# Side-chain replacements in an antibody Fv against DhaL

Target, the dihydroxyacetone kinase subunit DhaL from a Sebaldella species (possibly a single domain of it): MNEINETFLELLEKISDAIIENESMLTELDRKIGDSDHGINMKRGFEAVKKEIDTYKDIPISDILTKCAMTLITNVGGASGPLYGTAFMKAGMELKGKSNEEVLQNEVLYEAFSAAVKGVKDRGKAEIGDKTMIDVLEPVMEEFGKFQNCKDKRQIMEHLEEVGREKLEYTKMIAAKKGRASYLGERSIGTEDPGACSSYIILKTIKDNLK

Starting antibody Fv: VH: EVKLEESGGGLVQPGGSMKLSCAASGFDIDFDEVDWVRQSPEKGLEWVAEINEFDNNTAIHYAESVKGRFTVSRDDSKSSVYLQMNSLRAEDTGIYYCSGEQQDYWGQGTLVTVSA VL: QVVLTQSPGIMSASPGEKVTITCSASSSVHSVYWFQQKPGTSPKLWIYSTGHWLSGVPARFRGSGSGTSYSLTISRMEAEDAATYYCQQKDGHIATFGGGTKLEIK

Structure prediction before any mutation:
Amino acid sequence: MNEINETFLELLEKISDAIIENESMLTELDRKIGDSDHGINMKRGFEAVKKEIDTYKDIPISDILTKCAMTLITNVGGASGPLYGTAFMKAGMELKGKSNEEVLQNEVLYEAFSAAVKGVKDRGKAEIGDKTMIDVLEPVMEEFGKFQNCKDKRQIMEHLEEVGREKLEYTKMIAAKKGRASYLGERSIGTEDPGACSSYIILKTIKDNLK
Amino acid sequence: EVKLEESGGGLVQPGGSMKLSCAASGFDIDFDEVDWVRQSPEKGLEWVAEINEFDNNTAIHYAESVKGRFTVSRDDSKSSVYLQMNSLRAEDTGIYYCSGEQQDYWGQGTLVTVSA
Amino acid sequence: QVVLTQSPGIMSASPGEKVTITCSASSSVHSVYWFQQKPGTSPKLWIYSTGHWLSGVPARFRGSGSGTSYSLTISRMEAEDAATYYCQQKDGHIATFGGGTKLEIK
């Protein structure tokens, strides 16, 4: 097994654990404005991913991502299943044919992340300000685009995590225009968006486990 | 306006087969997630199956009572979802609805009667 | 598998009466949904996620509950509220419904 592949699988396991650990908090956010199940659904999906990690040890990172996508859409449920499944699928498809060493390049990672964000926007039909996971993902992707010449990945990720946290907090101040929460209108103000929060947890986990 | 319309119901003998269709019409049709739900006087509403499609991939889930006998499929070029029902039993009798977007909206239903 | 038991199966109410319909779950669930169905029509989502109502649902309708015990309340019965009401819970992709409560106007 390649060292880069092994490091990626360790990161995937850490992401899975972070989502599972935050089940109750994500579900509580969702109880206030949504279906009361975001954390439960995400936990189910990432538990299934964890059970499959050992089968990923000898396949390309692109295939790992597309297999994760299928596992998530099959197990997560709710609106989050298709959205996270699309994100992982689009990122994986963008990395098809790339070597593990190429996958570490900032330009390649940016293109994969951009494909994921575009896929989620297209599937969810959301824009900045609609109170969705896009309110975290798109600003973070745009900031990453500005740092393509920076070689210090830790500095990049610390900045991206700060942007993600600020944009997550911003979702608290706006009314939902998409999903179940839009039925509440202004009553959705005051709670962070659950999907934005789960996206931020993933971002923070990547920052905290960068090598 | 988004409309869902079921068709293909009718009378069928026990052990027989039947194929139902769910067609969507209207602007900006989103068929990414479709559910089949049936209704009978004895059991009320009963979820039957879900089909979810993304990026040329499909995830399908079935109620235990129909697993192995029913098959869901879709044809995106016709904005349609299908329910193939095999080895039909009397307890499969009911009105069959297709519903979209987490059961937020429903078709008018099509009646399936399984009787000798 | 979670079983939802609705009570009562059938009830009648006079105009202006308060109506309460219950939905009991065989094990703890995180929320329930309520559907309204009138004769000859398909079900309509009425209350989502326990207490969140959709636009167009009259303010006299309220959902509440937690754990294994949920209810739908109409504060003042009106003739148009006569219908069958179903509760539902979801476990990821799998949904289960209660047996329904037929609400009639006196």

Nothing was measured: the complexes were predicted, and every effect on binding was estimated from those models. Binder residues are marked HC (heavy chain) or LC (light chain) and numbered sequentially along each chain; unmarked residues belong to the target.

The site spanned several helices and their connecting loops. In the starting model, CDR-H2 lay against a largely nonpolar patch around Met70, Ile73 and Met89, flanked by Lys90 and Arg123. CDR-H3 reached Arg180 and Tyr183, while the light chain covered the Gly34–Ser36 loop and extended to Ile40 and Arg44. Each step was made on, and compared with, the best design so far, called the working design.

## Step 1: LC Y33I

LC Y33I, in CDR-L1, was predicted to be tolerated, scoring about level with the starting design. LC Tyr33 had packed against Asp35 and hydrogen-bonded to it, whereas isoleucine only grazed Arg180. LC Lys90 also ceased to sit close to Arg180, so relief of that like-charge pairing may have offset the lost contacts. With no gain, the tyrosine was kept.

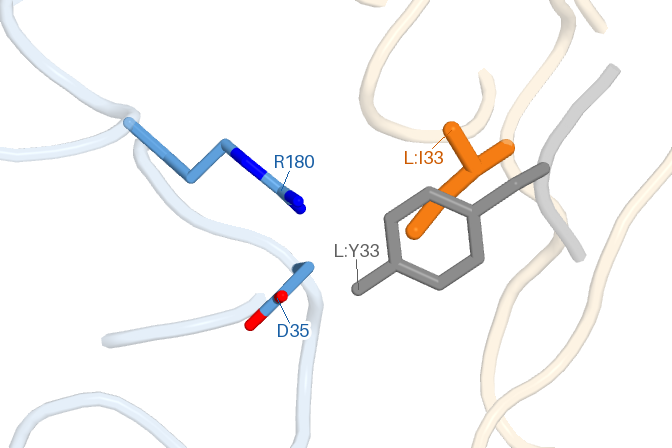
LC Y33I with target Asp35 and Arg180; in the close-ups, old side chains are gray, new ones orange and target residues blue. Only one of the repeated predictions is pictured each time, with dashes for its possible hydrogen bonds; only those that persist from model to model count as bonds in the text.

## Step 2: HC D55R

HC D55R came out far behind in the prediction. HC Asp55, in CDR-H2, had rested against Lys90 and formed a salt bridge with it. The variant could not be placed reliably on the target, but reversing the charge probably turned that attraction into repulsion. The aspartate stayed.

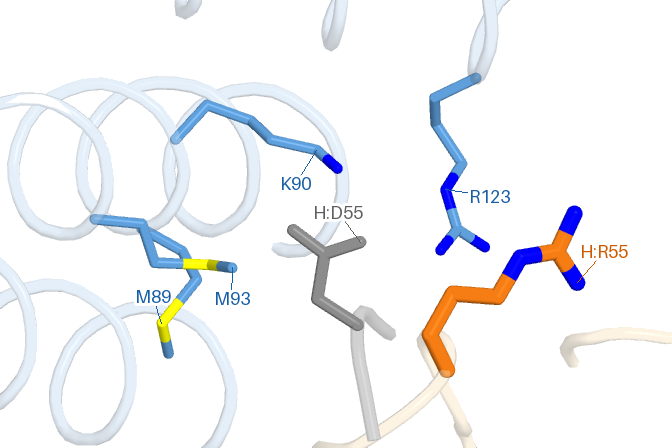
HC D55R with target Met89, Lys90, Met93 and Arg123.

## Step 3: HC D104V

The CDR-H3 replacement HC D104V was computed to be strongly unfavorable. The carboxylate of HC Asp104 had formed both a salt bridge with Arg180 and a hydrogen bond with Tyr183. Valine can supply neither, which may explain why no dependable binding mode emerged. The working design was unchanged.

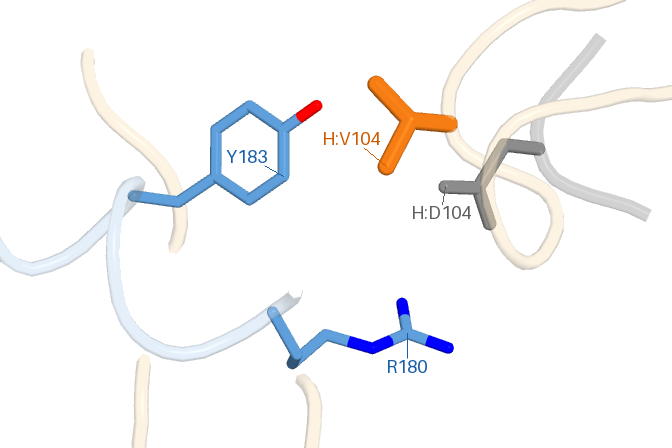
HC D104V with target Arg180 and Tyr183.

## Step 4: LC Y33W, LC S49T and LC K90N

Together, LC Y33W, S49T and K90N scored far below the working design and were dropped. LC Tyr33 and LC Ser49 (CDR-L2) had both touched Asp35, with the serine also hydrogen-bonding to Ser36 and the Gly34 backbone. LC Lys90, in CDR-L3, had been near Arg180.

Larger side chains may have crowded the loop, outweighing any benefit of removing a positive charge. The variant's placement was uncertain, however, and no single replacement could be blamed.

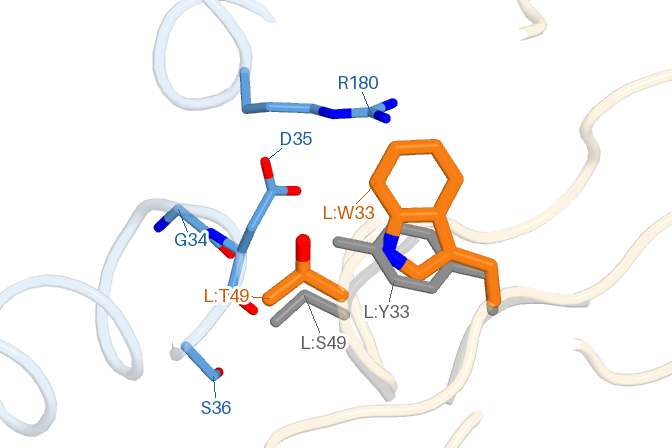
LC S49T and LC Y33W, laid onto the earlier design's pose, with target Gly34, Asp35, Ser36 and Arg180.

## Step 5: HC F54R

HC F54R was predicted to be severely damaging. HC Phe54, in CDR-H2, had packed against Ala69, Met70, Ile73, Gly85 and Met89. No trustworthy complex was obtained with arginine, plausibly because burying a charge on this nonpolar surface, near Arg123, is costly. The replacement was discarded.

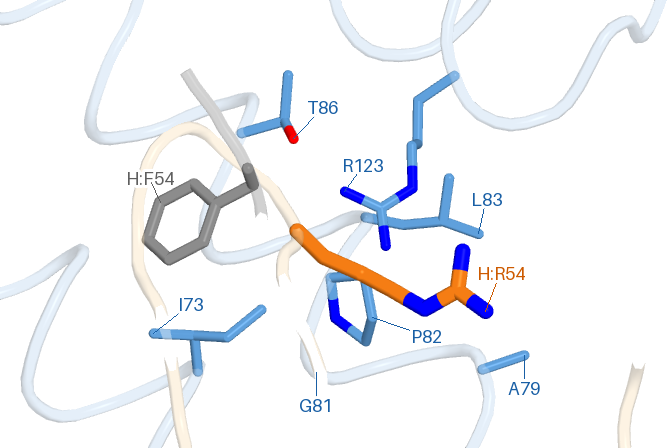
HC F54R, laid onto the earlier design's pose, with target residues including Ile73, Pro82, Thr86 and Arg123.

## Step 6: HC N52A, HC F54M and LC Y33F

The combination of HC N52A, HC F54M and LC Y33F was expected to hurt badly and was not kept. It removed the CDR-H2 amide that had hydrogen-bonded to Arg123, put a flexible chain in place of the ring on the nonpolar patch, and deleted the hydroxyl facing Asp35. The model did not settle on a convincing arrangement, and the separate effects remained unknown.

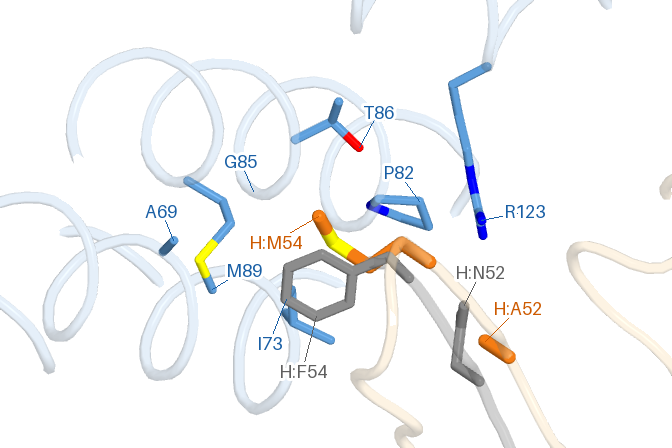
HC F54M and HC N52A with target residues including Ile73, Pro82, Met89 and Arg123.

## Step 7: HC D32P

With HC D32P, in CDR-H1, the design fell far behind in the prediction and lost any well-defined position on the target. HC Asp32 had only brushed Arg123, so direct contacts did not explain the size of the drop. Proline may have distorted the loop, or the negative charge may have mattered at a distance. The aspartate was retained.

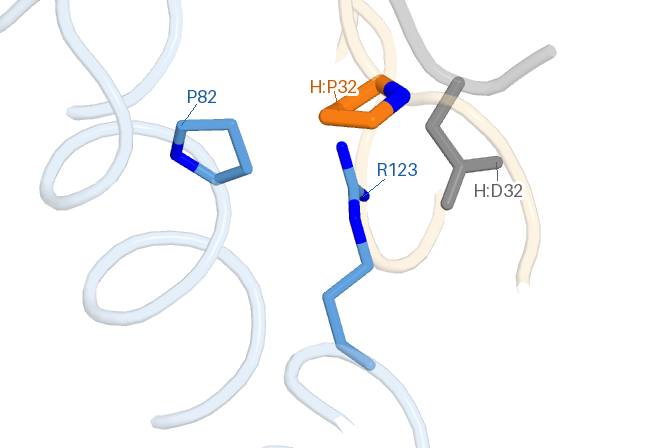
HC D32P, laid onto the earlier design's pose, with target Pro82 and Arg123.

## Step 8: HC T58S, HC A59H and LC L54Q

HC T58S, HC A59H and LC L54Q were jointly computed to be highly unfavorable. In CDR-H2, HC Thr58 had made only glancing contact with Met70, and HC Ala59 had packed against Ile73. In CDR-L2, LC Leu54 had leaned on Tyr183. Making both packing residues more polar was a possible cause, but the modelled complex was too uncertain to tell. The starting design remained the working design.

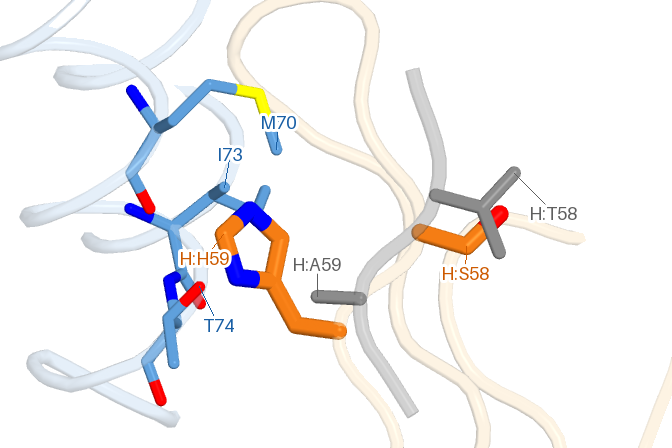
HC A59H and HC T58S, laid onto the earlier design's pose, with target Met70, Ile73 and Thr74.

## Step 9: HC F54V

HC F54V came out ahead in the prediction and entered the working design. Valine kept the phenylalanine's contact with Ile73 but exchanged Ala69, Met70, Gly85 and Met89 for Pro82 and Thr86. A compact, branched hydrophobe may have seated more easily between these helices than the ring. Read alongside the arginine result, this suggested that nonpolar character and fit mattered more than bulk.

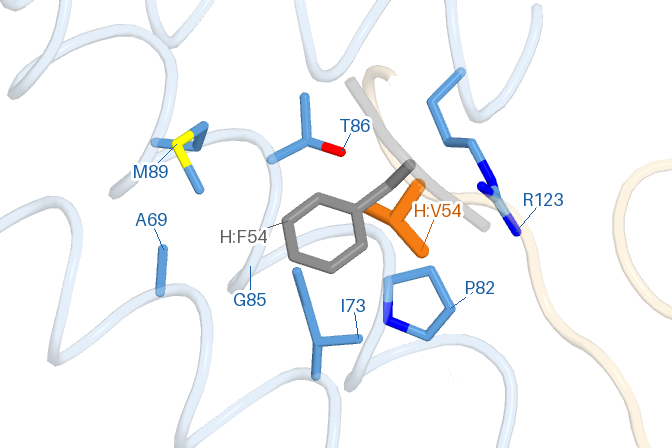
HC F54V with target residues including Ile73, Pro82, Thr86 and Met89.

## Step 10: HC N57F

HC N57F, also in CDR-H2, scored far above the working design and was carried forward. The asparagine had packed on Met70 alone; phenylalanine covered both Met70 and Ile73. An aromatic ring probably suited these greasy side chains better than an amide, which is costly to strip of water. Elsewhere, HC Ala59 came to pack on Thr74, and LC His93 gained hydrogen bonds to the backbone of Ile73 and Gly77.

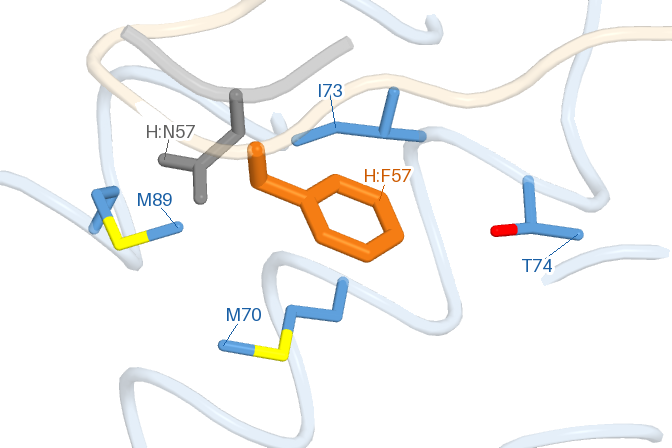
HC N57F with target Met70, Ile73, Thr74 and Met89.

## Step 11: HC E53V, LC W53L and LC D91Y

As a set, HC E53V, LC W53L and LC D91Y were predicted to be advantageous, and all three joined the working design. HC Val53 preserved the hydrogen bond to Arg123, which ran through the binder's backbone and needed no glutamate. In CDR-L2, LC Trp53 had packed on Arg187, while leucine found no lasting partner. In CDR-L3, the salt bridge from LC Asp91 to Arg44 gave way to tyrosine packing against that arginine.

HC Asp55 gained contact with Met89, whereas HC Ala59 loosened from Thr74 and LC Ser31 lost its hydrogen bond to the Asp35 backbone. The improvement could not be assigned to any one replacement.

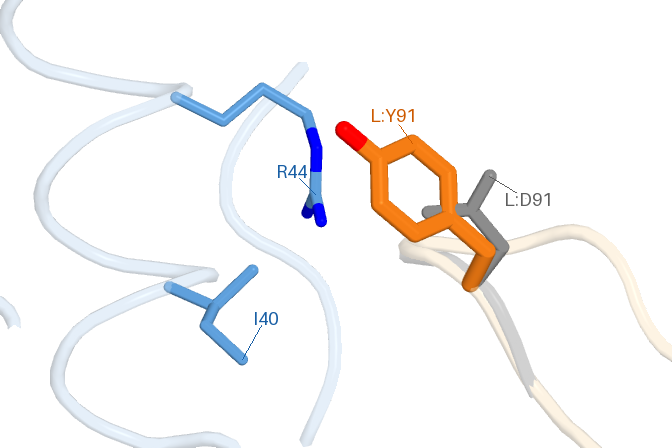
LC D91Y with target Ile40 and Arg44.

## Step 12: LC S49Y

LC S49Y was expected to hurt greatly. Tyrosine packed on Arg31, Asp35 and Ser36, but the serine's hydrogen bonds to Ser36 and the Gly34 backbone disappeared. The neighboring framework residue LC Tyr48 also lost its bond to the Ile33 backbone. The ring apparently disrupted a close polar fit that packing could not replace, and the serine was kept.

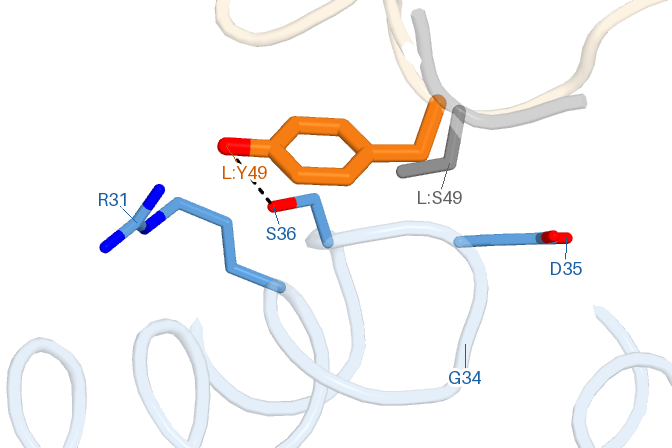
LC S49Y with target Arg31, Gly34, Asp35 and Ser36.

## Step 13: LC S31F

LC S31F, in CDR-L1, scored below the working design and was set aside. By this point LC Ser31 only skimmed Asp35 and Ser36. Phenylalanine packed against Ser36 and Asp37, and a salt bridge appeared elsewhere between HC Asp30 and Lys125. Covering a polar, acidic loop with a nonpolar ring may have cost more than these contacts returned.

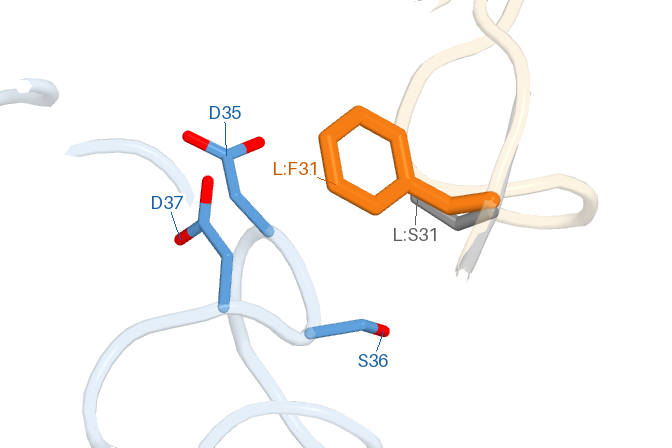
LC S31F with target Asp35, Ser36 and Asp37.

## Step 14: LC G92F

The prediction put LC G92F behind the working design. LC Gly92, in CDR-L3, had lain loosely against Asn41, Arg44 and the Val76–Gly78 stretch. Phenylalanine packed on Ile40, Asn41 and Arg44, but LC Tyr91 lost its own contact with Arg44. The rings may have competed for space, or the loop may have needed glycine's flexibility. The glycine stayed.

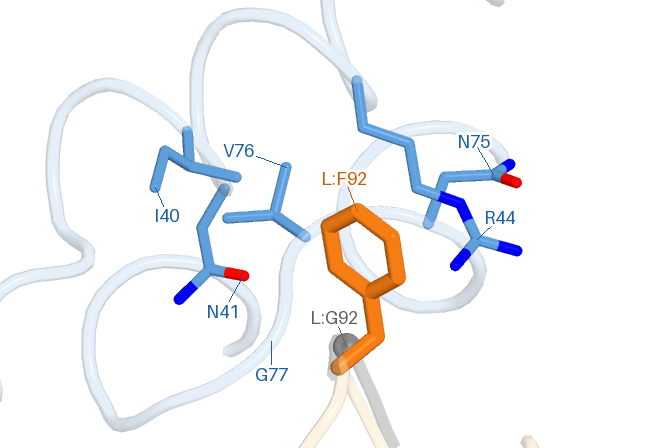
LC G92F with target residues including Ile40, Asn41, Arg44 and Gly77.

## Step 15: LC S49D

LC S49D was computed to be unfavorable, though less so than tyrosine at this position, and was not adopted. Aspartate kept the hydrogen bond to Ser36 and packed on Gly34 and Asp35. As with tyrosine, the bond to the Gly34 backbone vanished, along with that between LC Tyr48 and Ile33. Both results pointed to a role for serine's small hydroxyl side chain, and a negative charge beside Asp35 may have added a penalty here.

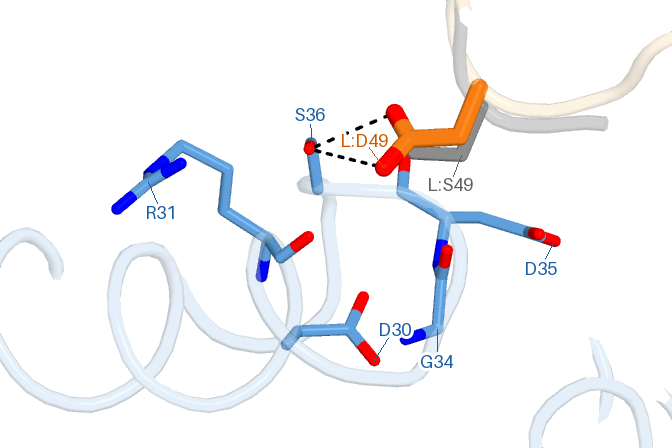
LC S49D with target Asp30, Arg31, Gly34, Asp35 and Ser36.

## Step 16: HC A59I, LC Y33F and LC L54P

Combined, HC A59I, LC Y33F and LC L54P were predicted to be very damaging and were rejected. HC Ile59 packed on Ile73 and Thr74, which the alanine by then only grazed, but HC Phe57 lost contact with Ile73. LC Phe33 stayed against Asp35 without the hydrogen bond, and LC Pro54 still met Tyr183.

New contacts did not compensate: LC Ser31 bonded to the Asp35 backbone, LC Tyr48 packed on Leu184, and the LC Leu53 backbone bonded to Arg187. Displacement of HC Phe57 was a plausible cause, although these replacements were not tested separately.

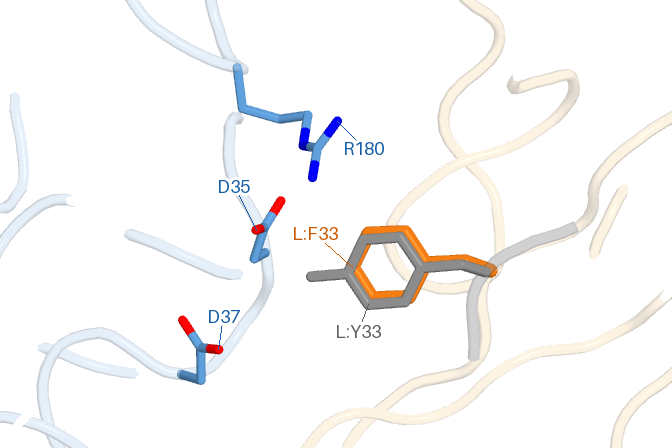
LC Y33F with target Asp35, Asp37 and Arg180.

## The resulting design

The best design overall came from step 11 and carried HC E53V, F54V and N57F with LC W53L and D91Y. It scored far above the start, and its interface was predicted with confidence.

Final sequence: VH: EVKLEESGGGLVQPGGSMKLSCAASGFDIDFDEVDWVRQSPEKGLEWVAEINVVDNFTAIHYAESVKGRFTVSRDDSKSSVYLQMNSLRAEDTGIYYCSGEQQDYWGQGTLVTVSA VL: QVVLTQSPGIMSASPGEKVTITCSASSSVHSVYWFQQKPGTSPKLWIYSTGHLLSGVPARFRGSGSGTSYSLTISRMEAEDAATYYCQQKYGHIATFGGGTKLEIK

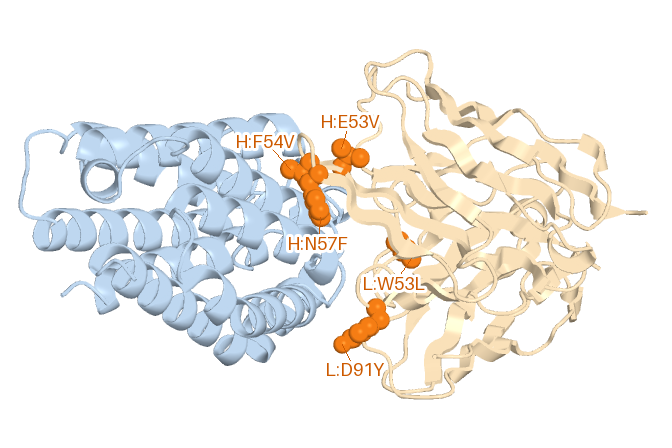
The whole final complex, with the target pale blue, the binder pale orange and the side chains that differ from the start as orange spheres.

## What the predictions favored on this target

On the nonpolar helical patch, the predictions favored a compact hydrophobe at HC 54, against Ile73, Pro82 and Thr86, and an aromatic ring at HC 57, over Met70 and Ile73. Around that patch and in CDR-H3, they favored keeping aspartates opposite basic residues: HC Asp55 at Lys90, HC Asp104 at Arg180 and HC Asp32, which formed a salt bridge with Arg123 in the final model. The salt bridge to Arg44 appeared dispensable, at least within the set that introduced LC Tyr91.

At the Gly34–Asp37 loop, small polar residues were preferred, above all LC Ser49, while LC 33 tolerated isoleucine. LC Tyr48, LC His52, LC His93 and HC His61 hydrogen-bonded to the target's backbone in the final model, though none was varied.

The predictions argued against arginine at HC 54 or 55, valine at HC 104, proline at HC 32, aspartate at LC 49, and aromatic rings at LC 31, 49 or 92. Added packing was favored on the nonpolar patch at HC 57, but not where it covered the polar loop or displaced a neighbor's contacts.